# A nanobody against an AP-4 sigma subunit-like protein from Daphnia

A phenylalanine on a helical stretch of the target was the most distinctive residue of the site, with several nanobody side chains gathered around its ring. The target was the AP-4 complex subunit sigma-1/sw-like protein of Daphnia, or possibly one domain of it. Every structure and binding outcome described here was computed, and none was measured.

Target sequence: MFRFCAISNLNGEVKFSHYFESVLCAVTNLEREVVQECLNTGDKQGVIKRSDCLAVFKREGILCVVIGAVPSANVNIASDLLHCFAFILTNHLKNKTEMQTVHNKEVIHNILTQMVRGSVLETRISHIPALHDFQMQGGSEY

Starting nanobody (VHH) sequence: QVQLVESGGGLVQAGGSLRLSCAASGSIAGALLLGWYRQAPGKQRELVAAIMRPGTIIYADSVKGRFTLSRDNAKNTVYLQMNSLKPEDTAVYYCNVYTGTAYWGQGTQVTVSS

Here is the predicted structure of the unmutated complex.
């Protein structure tokens, strides 16, 4: 189960947030902490495993793109989402700067909503009882 | 290495339909993203529609409800059914396959006259 998408600059300042679930108050500090951990690795892409979150990230020039999911999420599904989103962001939207990210926020929200609107889940904010209750059994093969 | 060949473009009157095909030289079953982009004269290339693994399809707002993206893995082919065509749909349409590496076709012209 996916929880958020964040786009930050390389100083860790989040410029865009999209929430796939309604537990908004549970993710604000989490996304800031996760973005900082992603940047602290110094890597262009990677996986951050925490007790409260599984995150995948990719740097796109001066931006860092982060997808956060429940700790039990399938890392391959999360990585697929990240790479697809990053490709669309850079190749379709030509989104390379903080200003472009702010300018494009409605289009980016629409794209993320469509990408995660799978067969059973709403992508708008909704209340979720606990962050650790979900086990993601994703990764249907093609 | 994947090579892509688009077909099905042409001239059509407003309100008409076209079906674009993109034949791939190799398997597309494992692709992360498959889709169509278009570029009108003097404009930037834009996303039209894409299928992402595991099967979710995304559409640009301007084509939603009019265009339908599909795939046939046995034929290694991606299709774009374009209905209710408008003059503003006039563009060169490019097929794209993304596997971690992006592959692009040479494009097929679609021209919609009033």

Residues are numbered sequentially along each chain, not by an antibody scheme. In the starting model, the binder's Asn96, Tyr98 and Ala102, all in CDR3, met that phenylalanine, Phe87. CDR1 lay against the target's Asp80, Cys84 and Ile88, CDR2 reached from Asp80 to Gln114 and Met115, and the framework touched His92. A script chose the edits, and each mutant was built on and compared with the best design so far, called the working design.

## The edge of Phe87 and the CDR2 loop

The first mutant carried Ala102→Trp in CDR3, where the alanine's methyl group rested against the target's Phe87. Applied to the working design, the edit was predicted to disfavor binding strongly, and it was dropped. No reliable complex emerged, so new contacts could not be read. The likely difficulty was size, since an indole needs far more room than a methyl group.

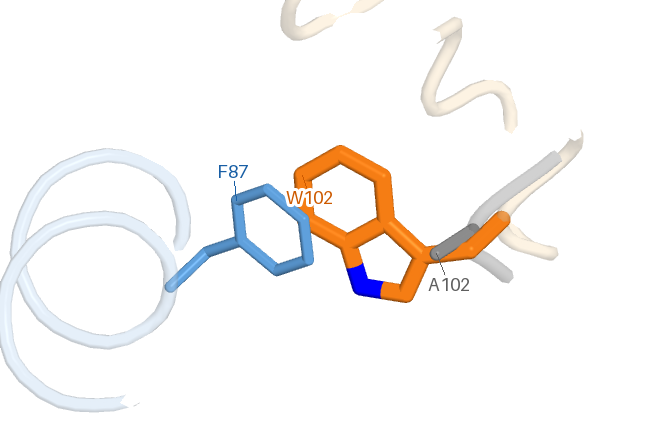
Ala102→Trp beside the target's Phe87, with the binders superposed, the old side chain in gray, the new one in orange and target residues in blue. Throughout, dashed lines are the polar contacts of just the one model drawn; the text goes by what most predictions agree on, which may be fewer bonds.

In CDR2, Pro54→Leu replaced a proline that touched the target's Tyr142. With leucine installed, the nanobody was predicted to be a superior binder, and it became the working design. Leu54 lay against the target's Ile77 and Ile128 instead. Its longer, flexible hydrocarbon chain probably suited this aliphatic pair, which the compact proline had not reached.

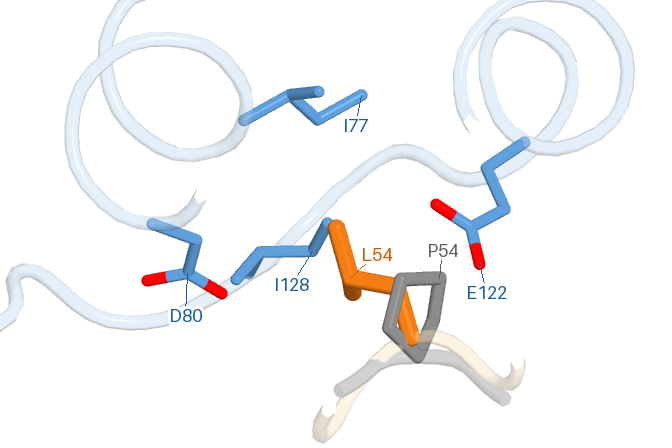
Pro54→Leu, with the binders superposed, near the target's Ile77, Asp80, Glu122 and Ile128.

Leu54→Phe then put an aromatic ring in place of the leucine that met Ile77 and Ile128. In this mutant, predicted recognition of the target was poorer, so leucine stayed. The binder adopted a different pose, with Phe54 against the target's Asn76, Ser79 and Asp80 and a backbone hydrogen bond to Asp80. The rigid ring may have fitted badly beside the isoleucines, and its new, polar neighbors offered little hydrophobic surface.

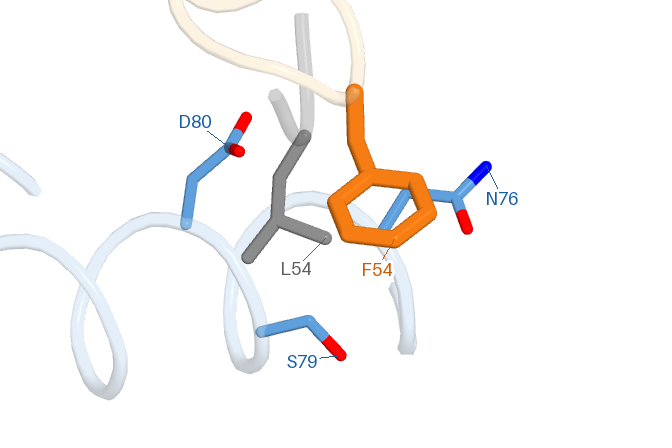
Leu54→Phe, with the binders superposed, near the target's Asn76, Ser79 and Asp80.

## The Met115 patch and the aromatic contacts

Further along CDR2, Ile58→Met altered a side chain that lay on the target's Gln114 and Met115. The edit left the modelled binder about as sticky as before and was not kept. Met58 retained both partners and also reached the target's Ile88 as the pose shifted. The added contact brought no evident benefit, suggesting that isoleucine already covered the useful part of this patch.

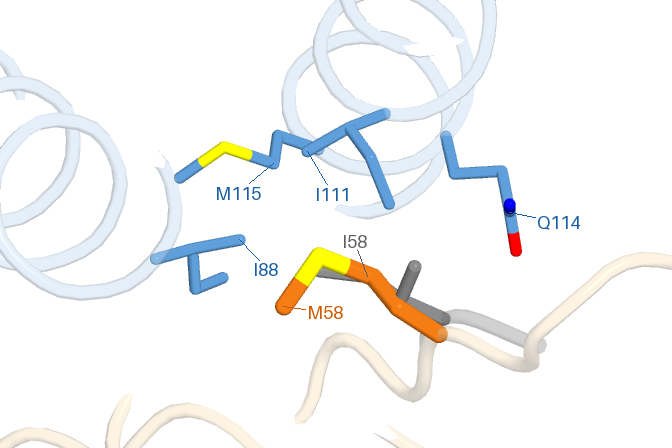
Ile58→Met among the target's Ile88, Ile111, Gln114 and Met115.

Tyr98→Phe removed the hydroxyl from a CDR3 ring that leaned on the target's Phe87. Between this mutant and the working design, predicted binding was essentially a tie, and tyrosine was retained. Phe98 touched both His83 and Phe87 of the target. The hydroxyl therefore appeared dispensable.

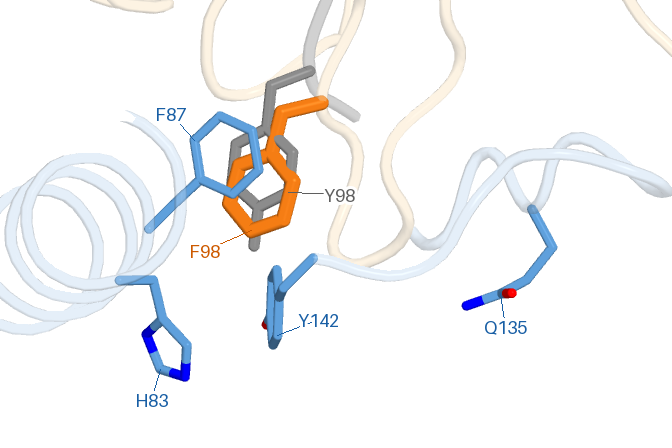
Tyr98→Phe with the target's His83, Phe87, Gln135 and Tyr142.

Tyr98→Gly took away the entire side chain facing Phe87. Applied to the working design, this edit weighed heavily against predicted binding and was rejected. The complex could no longer be modelled with confidence. Losing the ring presumably left a gap beside Phe87, and glycine may also have loosened the loop.

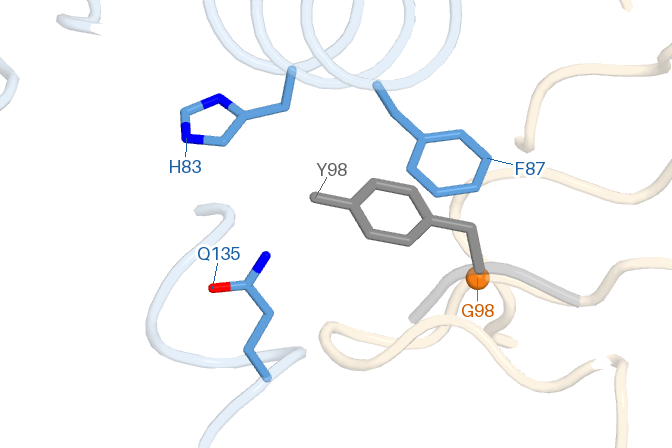
Tyr98→Gly, with the binders superposed, near the target's His83, Phe87 and Gln135.

Back in CDR2, Leu54→Tyr exchanged the leucine on Ile77 and Ile128 for a ring bearing a hydroxyl. With tyrosine installed, the nanobody was expected to be a far inferior binder, and leucine again remained. The pose changed, and Tyr54 met the target's Asn76, Ser79 and Asp80, with a backbone hydrogen bond to Asp80, just as phenylalanine had. Both rings thus seemed too bulky for the leucine's place, although the contacts did not explain why tyrosine cost more.

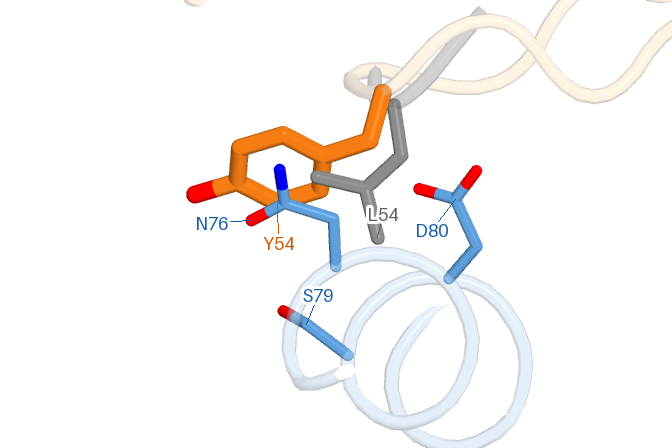
Leu54→Tyr, with the binders superposed, near the target's Asn76, Ser79 and Asp80.

Tyr98→Thr substituted a short, branched, polar side chain for the ring on Phe87. In this mutant, computed recognition was much poorer than in the working design, which stood unchanged. No dependable binding mode was found. Threonine offered a hydroxyl, but probably had neither the reach nor the flat surface to replace the ring.

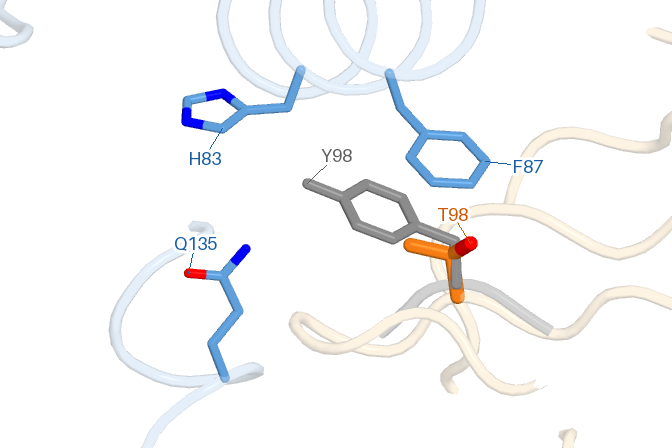
Tyr98→Thr, with the binders superposed, near the target's His83, Phe87 and Gln135.

## From Asp80 across the hydrophobic face

Arg53→Tyr changed a CDR2 residue that formed a salt bridge with the target's Asp80 and a hydrogen bond to the backbone of its Pro129. The edit made the binder much less sticky in the prediction, and arginine was kept. The mutant had no well-defined position on the target. A neutral tyrosine cannot form a salt bridge, so the loss of a charged partner for Asp80 was the likeliest cause.

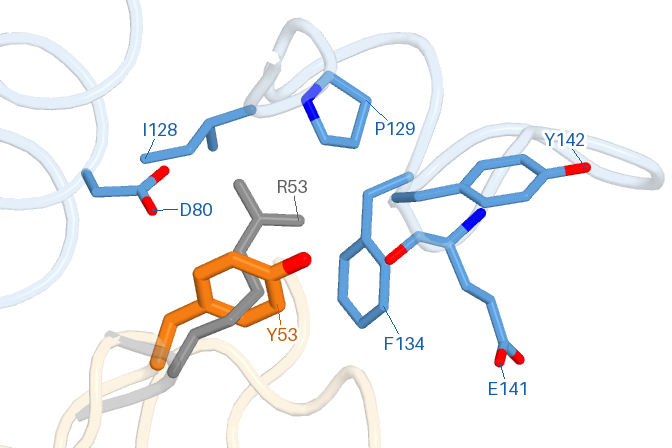
Arg53→Tyr, with the binders superposed, near the target's Asp80, Ile128, Pro129 and Phe134.

One mutant combined Leu33→Ile in CDR1 with Ile58→Pro in CDR2. The leucine had touched the target's Cys84, Phe87 and Ile88, and the isoleucine its Gln114 and Met115. In predicted binding the advantage went to the working design, and neither edit was adopted. Ile33 kept the same partners, whereas Pro58 held only Gln114. Elsewhere, the binder's Met52 lost Leu81, while its Arg53 gained Ile128 and its Leu54 gained Asp80 and Leu81. Uncovering Met115 or constraining the backbone with proline could have caused the decline, but the effects of the two edits could not be separated.

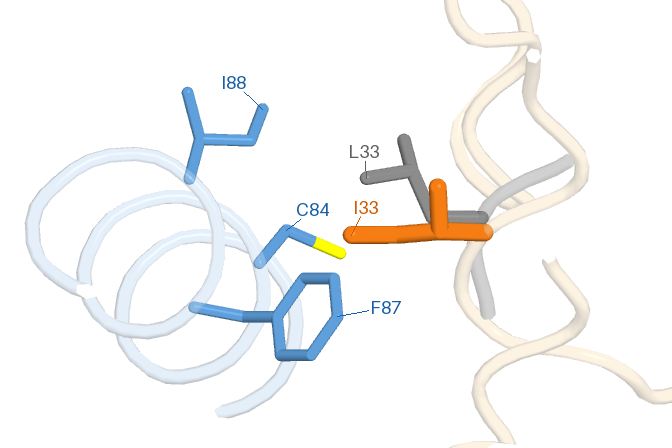
Leu33→Ile against the target's Cys84, Phe87 and Ile88.

Tyr98→Ile offered Phe87 an aliphatic side chain in place of the tyrosine ring. Applied to the working design, it was predicted to disfavor binding sharply and was discarded. Once more, no trustworthy complex was obtained. Hydrophobicity alone seemed insufficient: of the replacements tried here, only phenylalanine was tolerated, pointing to a need for an aromatic ring.

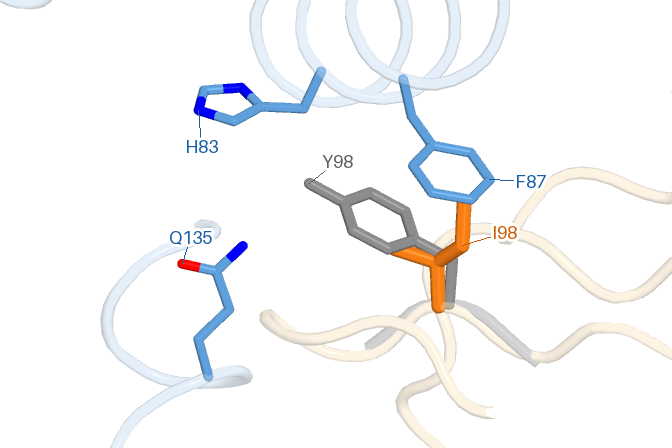
Tyr98→Ile, with the binders superposed, near the target's His83, Phe87 and Gln135.

Ile58→Leu moved the branch point of the side chain resting on Gln114 and Met115. With leucine installed, the nanobody was predicted to be a roughly equivalent binder, so isoleucine stayed. Leu58 touched the same target residues. Together with the methionine result, this suggested that the patch accepted medium-sized hydrophobic chains of varied shape.

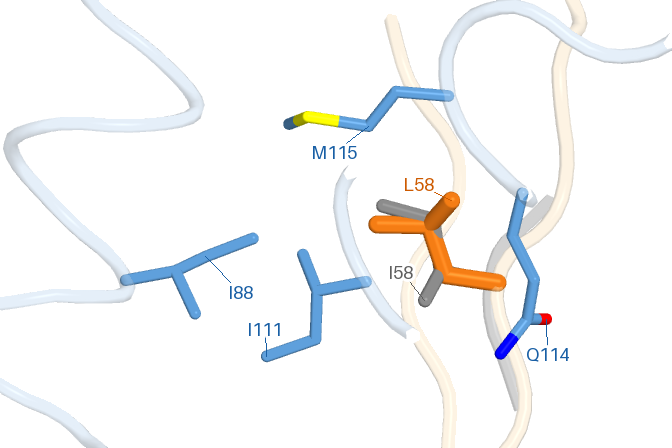
Ile58→Leu among the target's Ile88, Ile111, Gln114 and Met115.

Met52→Phe in CDR2 was paired with Thr99→Gly in CDR3. The methionine had nestled among the target's Leu81, Cys84 and Met115, and the threonine had touched its Phe134. In this double mutant, predicted recognition was far poorer, and both edits were set aside. The binder could not be placed with any certainty. A stiff ring may have crowded the methionine's niche, or glycine may have removed support from CDR3; neither edit was tested alone.

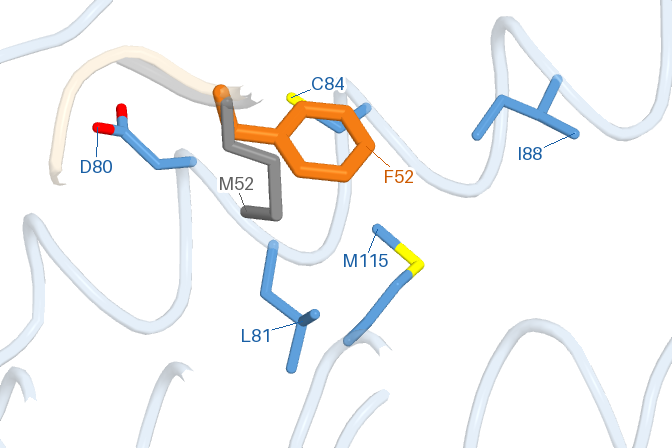
Met52→Phe, with the binders superposed, near the target's Leu81, Cys84, Ile88 and Met115.

## The loops near Asp80

Leu54→Thr in CDR2 came together with Gly100→Arg in CDR3. The leucine had lain on Ile77 and Ile128, while the glycine only grazed the target's Gln135. The pair made the modelled binder stickier, and this mutant became the working design. Thr54 had no consistent partner, but Arg100 formed a salt bridge with the target's Asp80, hydrogen-bonded to Ser79 and lay against His83. As the pose shifted, the binder's framework Gln44 reached Lys94 and its Met52 left Leu81. Arginine's long, positively charged side chain plausibly suited this acidic, polar spot well enough to offset the lost leucine contacts, though no mutant isolated its contribution.

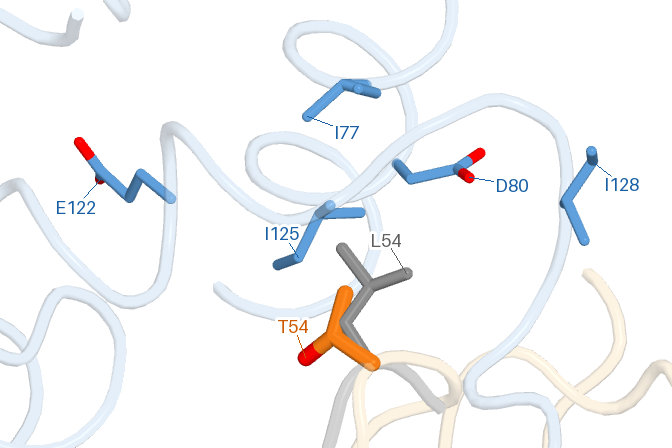
Leu54→Thr near the target's Ile77, Asp80, Glu122, Ile125 and Ile128.

In CDR1, Leu32→Ile reshaped a side chain that touched the target's Asp80. Against the working design, the predicted advantage lay with the mutant, which was carried forward. Ile32 kept Asp80 and added the target's Cys84. The pose shifted again, and the binder's Gln44 gained a hydrogen bond to the backbone of Lys94. Branching closer to the main chain may have given a snugger fit on the helix, although the repositioning could also have contributed.

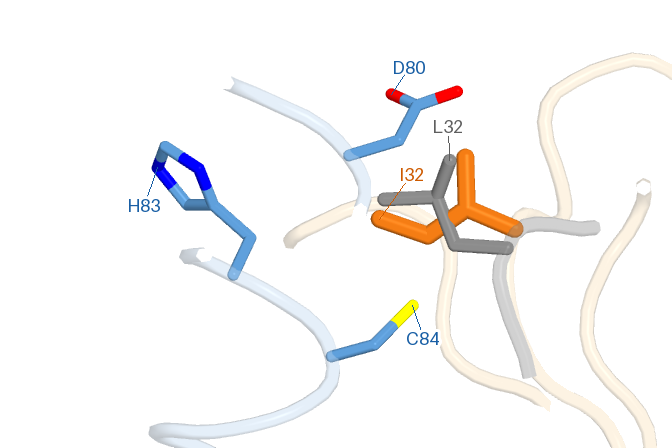
Leu32→Ile beside the target's Asp80, His83 and Cys84.

Also in CDR1, Ala29→Arg replaced a residue with no persistent target contact. Applied to the working design, the edit was approximately neutral for predicted binding and was not retained. Arg29 likewise found no lasting partner, despite a shift in pose. Added positive charge apparently achieved little without an acidic group to pair with.

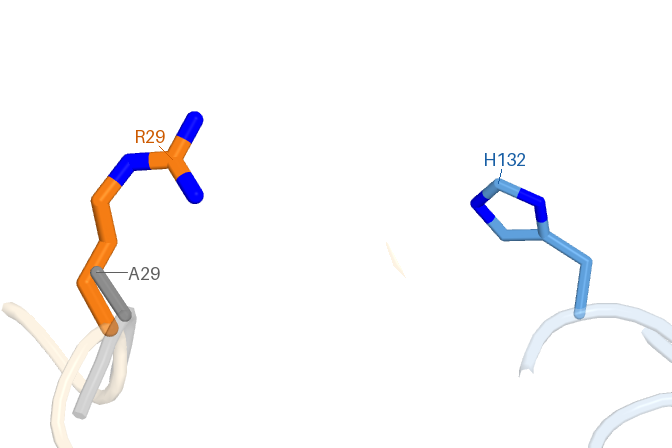
Ala29→Arg in the vicinity of the target's His132.

## The interface as a whole

The best design overall carried Leu32→Ile, Pro54→Thr (by way of leucine) and Gly100→Arg. It was predicted to bind far better than the starting nanobody, and its interface was modelled with confidence.

Final sequence: QVQLVESGGGLVQAGGSLRLSCAASGSIAGAILLGWYRQAPGKQRELVAAIMRTGTIIYADSVKGRFTLSRDNAKNTVYLQMNSLKPEDTAVYYCNVYTRTAYWGQGTQVTVSS

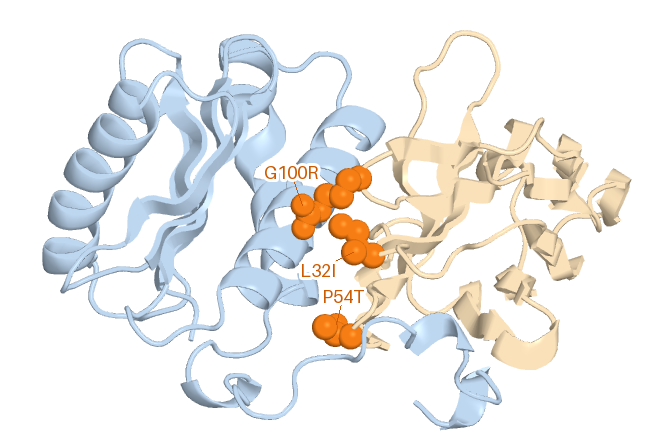
The whole final complex, with the target in pale blue, the binder in pale orange and side chains that differ from the start as orange spheres.

The predictions favored a binder organized around the target's Phe87 and Asp80. At Phe87, they called for an aromatic ring at binder position 98, either tyrosine or phenylalanine, and preferred alanine to tryptophan at 102. At Asp80, they favored keeping Arg53, and the best design added Arg100, which also engaged Ser79 and His83.

The hydrophobic face formed by the target's Cys84, Ile88 and Met115 was served in the models by medium-sized nonpolar chains: isoleucine at 32, leucine at 33, methionine at 52, and isoleucine, leucine or methionine at 58. Position 54 favored leucine over proline, yet needed no target contact in the design with Arg100. Framework contacts with the target's Asn91, His92, Lys94 and Asn110 completed the interface but were not tested by editing.

The predictions argued against large rings at 54 or 102, nonaromatic residues at 98 and giving up the arginine at 53. They also disfavored Ile33 with Pro58, and Phe52 with Gly99, each judged only as a pair.